# A nanobody against a phage head completion protein

The surface covered by this nanobody is a patch of strands and loops on a phage head completion protein from Streptomycetaceae. Aromatic rings and valines lie there among acidic side chains and arginines, offering a binder both nonpolar surface and charged partners.

Target sequence: MPRHFTDFVEVYRAEIVADAYTKKRDWDDAVKVWAGSASVQPASTTEADSQERETTDIHITVFLPPTANVDSTDRLVVDGITYEVRSEPRIWRQGSLAHIYLRARRVRR

Starting nanobody sequence: QLQLVESGGGLVQAGGSMRLSCAASRNIDKYEMGWHRQAPGKQRELVAKIYTVFIYYADSVKGRFTISRDNTKNTVYLQMNSLKVEDTAVYYCAAEHVPSLKEYWGQGTQVTVSS

All structures and binding effects described here were computed, not measured. Residues are numbered sequentially along each chain, without an antibody numbering scheme.

In the starting model, the binder's CDR1 loop met target Y12 and A30, while CDR2 covered target E10, V77, D79 and G80. CDR3 stretched from target W27 and D28, across R75 and T82, to V107 and R109. Each variant was built on and compared with the baseline, the best design up to that point.

## Charged contacts of CDR3 and aromatic rings of CDR2

The binder substitution K102A made the modelled interaction much weaker. The lysine had rested against target D28 and formed a salt bridge with it. Alanine has neither the reach nor the charge to do this, which probably explains why the variant could not be placed reliably on the target.

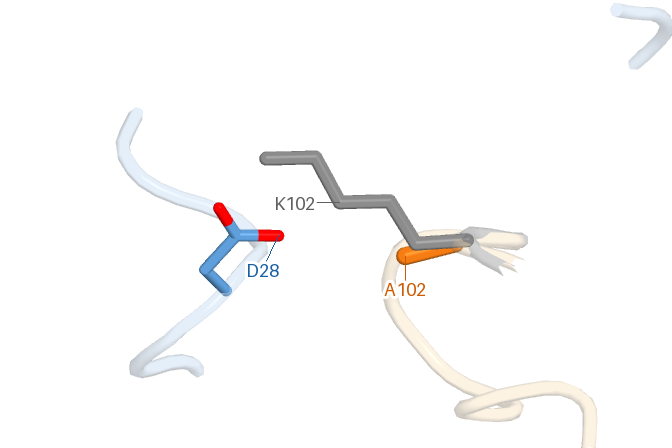
K102A beside target D28, with the old side chain in gray, the new one in orange and the target in blue. Each close-up shows one of several predicted models, with close polar atoms joined by dashes; a bond that most other predictions lack is treated as absent in the text.

With E96Y, the nanobody was predicted to bind worse. Binder E96 had formed a salt bridge with target R109, a pairing unavailable to neutral tyrosine. The variant's position was uncertain, so the loss of charge could not be separated from the added bulk.

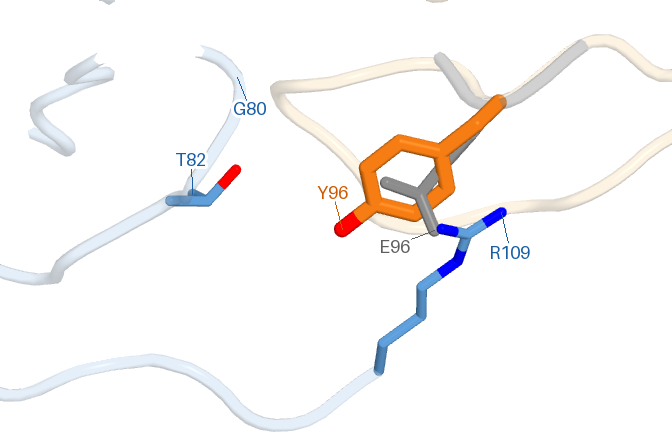
E96Y with target G80, T82 and R109.

Y51G, in CDR2, weakened the modelled interaction sharply. The tyrosine had hydrogen-bonded to target E10 while lying against E10, V77 and G80. Glycine removed the whole side chain, presumably sacrificing polar and nonpolar contacts together, and no dependable complex emerged.

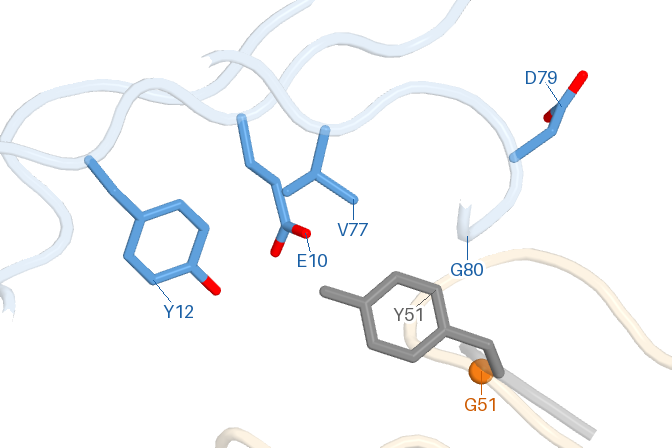
Y51G among target E10, Y12, V77, D79 and G80.

The F54N variant was predicted to bind better. Phenylalanine had simply leaned on target D79, whereas asparagine kept that contact and added a hydrogen bond. An amide can donate such a bond to an aspartate, a plausible reason for the gain. This variant became the baseline.

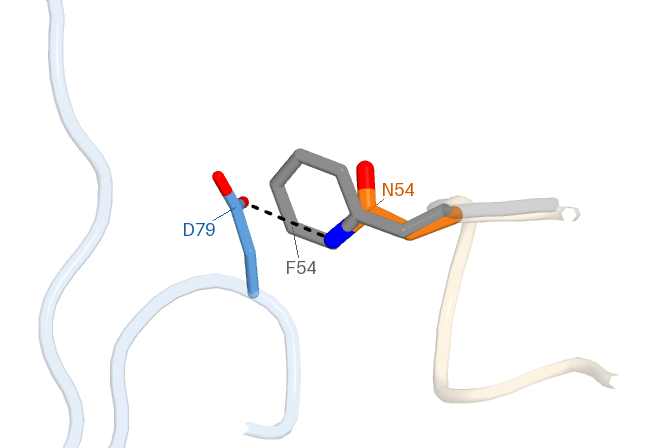
F54N next to target D79.

## The middle of CDR3 and the neighbouring loops

S100Y gave a much weaker modelled interaction. The small binder serine had sat against target W27. Although aromatic rings often stack well, they need room to do so, and the lack of a well-defined complex suggested that tyrosine did not fit here.

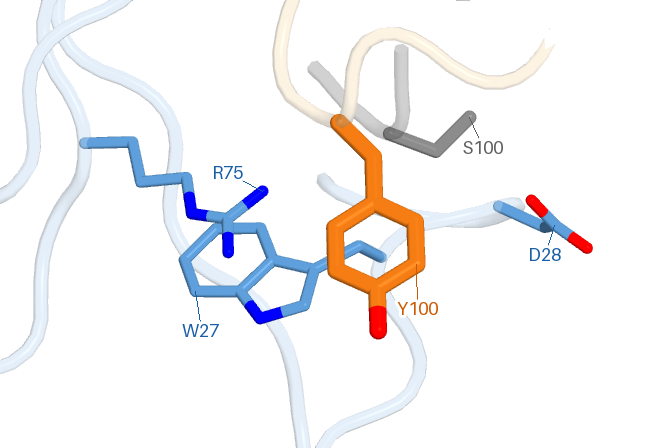
S100Y with target W27, D28 and R75.

Y51W and N54W, made together, were predicted to make binding far worse. They removed the tyrosine hydrogen-bonded to target E10 and the asparagine hydrogen-bonded to target D79. Two tryptophans may have crowded CDR2, but their placement was unresolved and neither could be blamed individually.

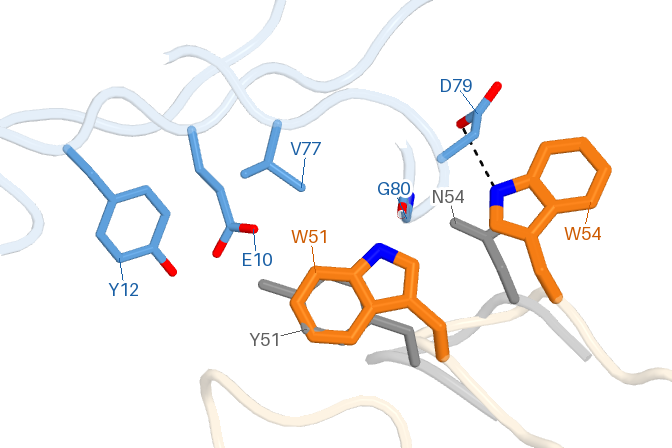
Y51W and N54W near target E10, V77, D79 and G80.

The Y51L variant was predicted to bind far worse, and it had no reliable orientation on the target. Leucine is hydrophobic, but it lacks both the flat ring and a group able to hydrogen-bond to target E10. Together with the glycine result, this suggested that nonpolar bulk near target V77 was not enough.

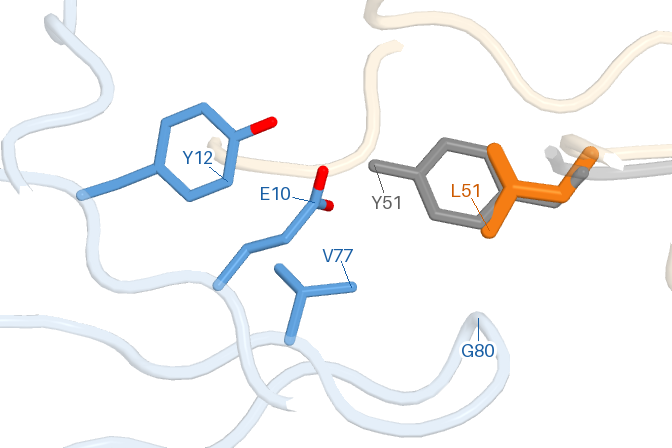
Y51L with target E10, Y12, V77 and G80.

When K30I was combined with K102D, the modelled interaction became much weaker. Binder K30 had lain against target Y12 and hydrogen-bonded to the backbone of target A30, a bond that an isoleucine side chain cannot make. Aspartate at binder position 102 probably turned attraction to target D28 into repulsion. The complex was poorly defined, and either substitution could have contributed.

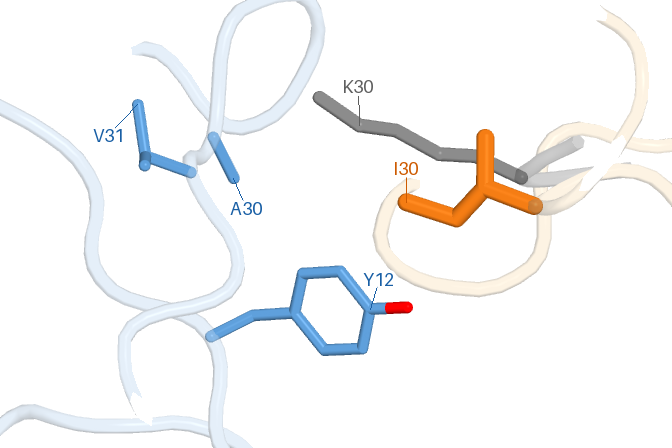
K30I beside target Y12, A30 and V31.

With L101W, the nanobody was predicted to bind much worse. Leucine had fitted against target V107 and R109, where a modest aliphatic group can meet the valine and the arginine's carbon stem. The rigid indole may have been too large, although no trustworthy structure was available to confirm a clash.

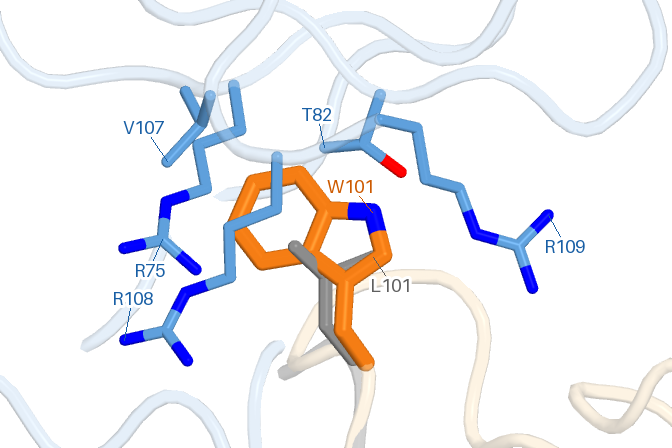
L101W among target T82, V107, R108 and R109.

E103Y left the modelled interaction about the same. Glutamate had contacted target R109 and formed a salt bridge with it, while tyrosine only grazed that residue. This salt bridge therefore seemed to contribute little, perhaps because exposed charges are also well satisfied by water. The baseline kept E103.

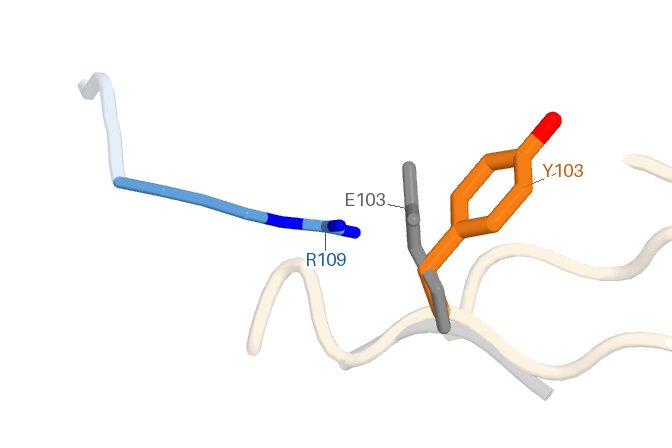
E103Y next to target R109.

The S100W variant was predicted to bind far worse. As with tyrosine, replacing the serine beside target W27 left no convincing bound arrangement. Both results pointed to limited space at this position, though only large aromatic replacements had been tried.

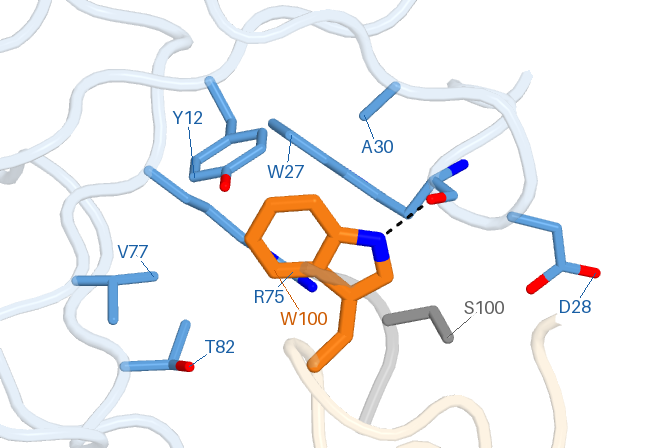
S100W with target residues including Y12, W27, D28 and R75.

## CDR1 and the target's C-terminal segment

E32L, in CDR1, made the modelled interaction stronger. Glutamate had hardly reached target G80, but leucine settled against it, and binder Y51 gained contact with target D79. Removing a negative charge near this acidic loop may have helped, as may the closer packing. E32L joined F54N in the baseline.

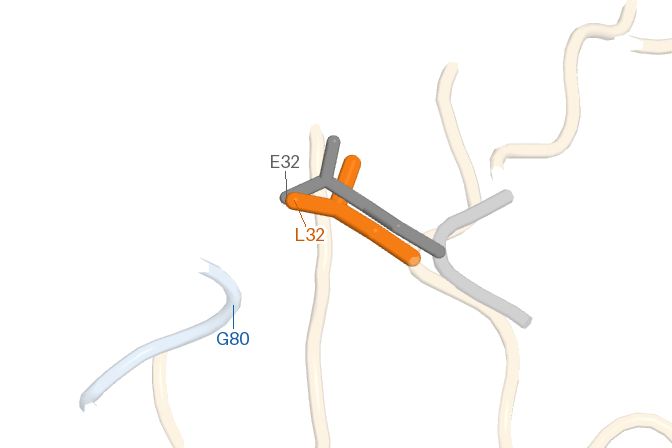
E32L beside target G80.

With L101E, the modelled interaction became far weaker. In the baseline, leucine had touched target V107, R108 and R109. Glutamate touched target T82, V107 and R108, adding a salt bridge and a backbone hydrogen bond with R108, while binder L32 lost contact with target G80. These contacts did not readily explain so large a decline. One possibility is that partly burying a carboxylate cost more than the new bonds returned.

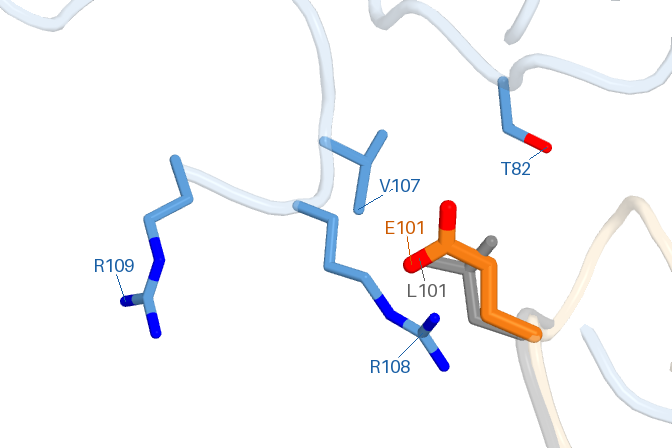
L101E with target T82, V107, R108 and R109.

The K30V variant was predicted to bind worse. Valine scarcely met target Y12 and made no hydrogen bond to the backbone of target A30. Lysine probably suited this site because its long carbon chain could lie along the ring while its amine reached a backbone carbonyl.

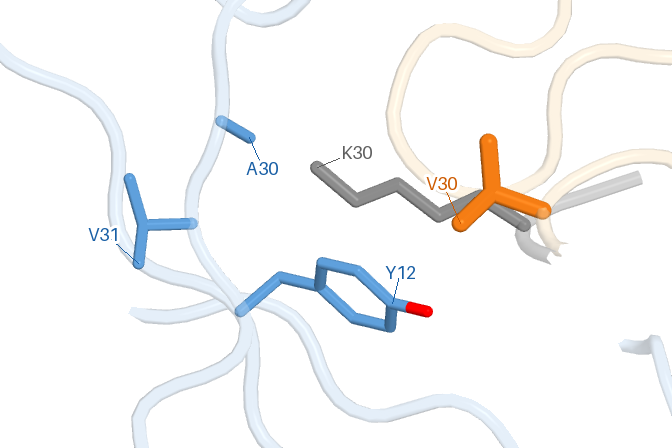
K30V near target Y12, A30 and V31.

## CDR3 across the target's strands

Together, V98G and P99V greatly weakened the modelled interaction. Binder V98 had contacted target V77, and binder P99 had nestled against target Y12 and A30. Their backbones had hydrogen-bonded to target T82 and R75, respectively. Adding glycine while removing proline probably loosened the loop as well as altering its packing. The binding geometry became uncertain, and the two effects could not be separated.

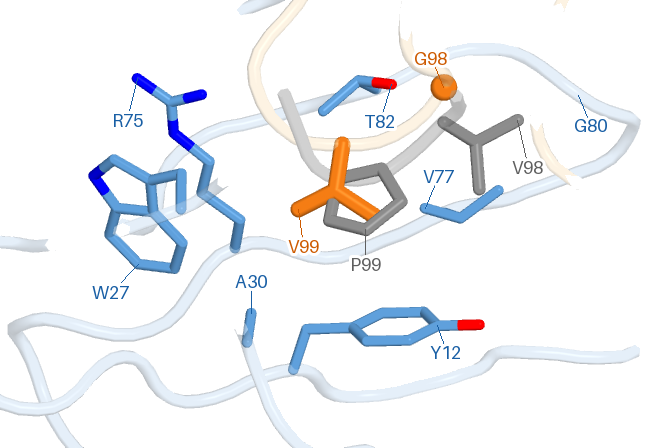
V98G and P99V among target Y12, A30, R75, V77 and T82.

A variant carrying E96W and K102Y was predicted to bind far worse. Neutral rings replaced the side chains that had formed salt bridges with target R109 and D28, and no credible placement was found. The result agreed with the earlier single substitutions at these positions, without showing how much each contributed here.

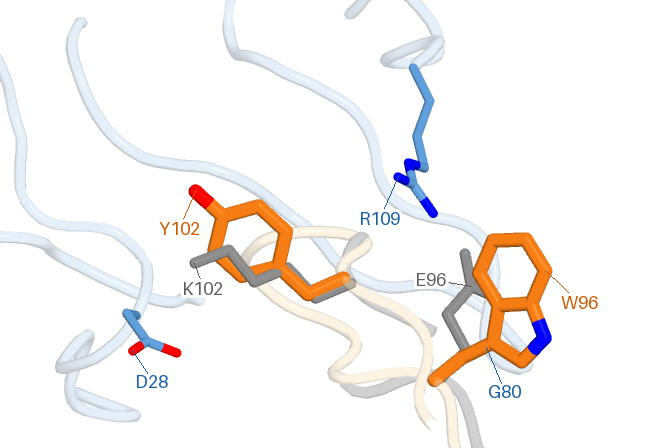
E96W and K102Y with target D28, G80 and R109.

## The target loop at D79 and G80

V53T combined with N54F was predicted to bind better, and both were carried forward. Neither valine nor threonine at binder position 53 made steady contact with the target. The restored phenylalanine lay against target D79 without asparagine's hydrogen bond. Elsewhere, binder L101 gained contact with target T82, while binder L32 and Y51 drew away from target G80 and D79, respectively.

These contacts did not account for the gain. Because asparagine had earlier been preferred to phenylalanine, an indirect effect of threonine on CDR2 was conceivable, but V53T was never tested alone.

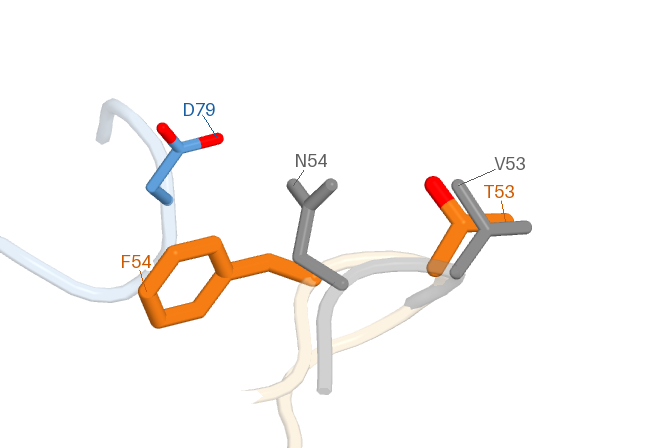
V53T and N54F near target D79.

L32W made the modelled interaction weaker. Leucine had only brushed target G80 in this baseline, whereas tryptophan pressed against it and hydrogen-bonded to its backbone. However, binder Y51, V98 and L101 lost their packing against target E10, Y12 and T82, respectively. The large ring may have gained its local contact by displacing the rest of the interface.

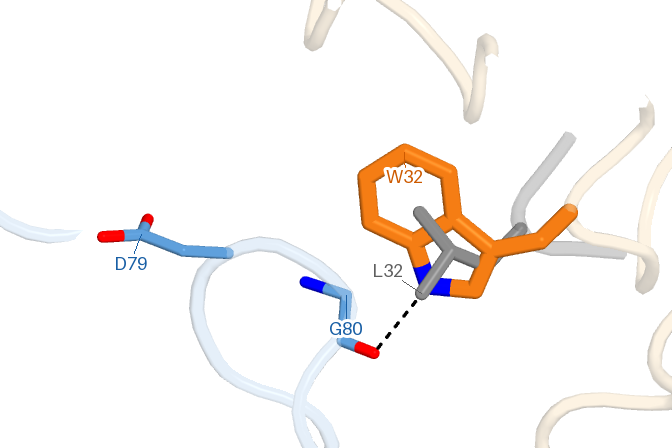
L32W beside target D79 and G80.

## The interface as a whole

The best design overall was the variant produced by V53T and N54F. Since position 54 had returned to phenylalanine, it differed from the start only by E32L and V53T. It was predicted to bind far better than the starting nanobody, and its interface was modelled with confidence.

Final nanobody sequence: QLQLVESGGGLVQAGGSMRLSCAASRNIDKYLMGWHRQAPGKQRELVAKIYTTFIYYADSVKGRFTISRDNTKNTVYLQMNSLKVEDTAVYYCAAEHVPSLKEYWGQGTQVTVSS

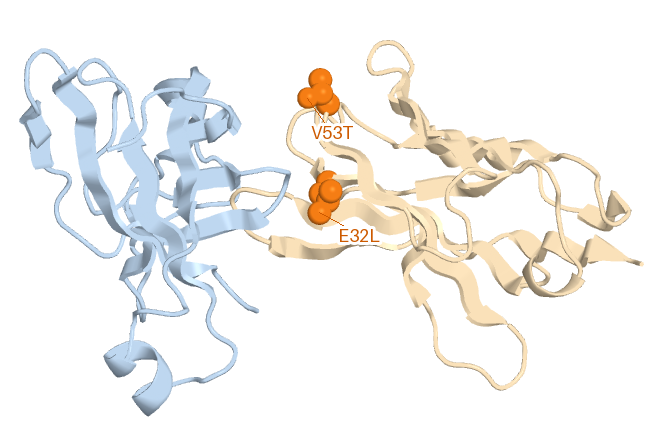
The whole final complex, with the target in pale blue, the binder in pale orange and the side chains changed by E32L and V53T as orange spheres.

For this target, the predictions favored side chains that combine packing with a well-placed polar group. On the binder, these were tyrosine at 51 against target E10, V77 and G80, lysine at 30 against target Y12 and A30, and lysine at 102 opposite target D28. In CDR3 they also favored a small residue at 100 beside target W27, a medium-sized hydrophobic one at 101 beside target T82 and V107, and the V98 and P99 pair, with its backbone bonds to the target's strands.

Around this core, the predictions preferred leucine to glutamate or tryptophan at binder position 32, and the best design paired T53 with F54. Binder position 103 tolerated tyrosine. Position 96 fared better as glutamate, although its salt bridge with target R109 was not among the final model's contacts.

The predictions argued against shortening binder K30, replacing Y51, removing the positive charge at 102, putting large rings at 100 or 101, and placing an acid at 101. An added hydrogen bond or salt bridge did not ensure a stronger modelled interaction, so each is best judged alongside what happens to the rest of the interface.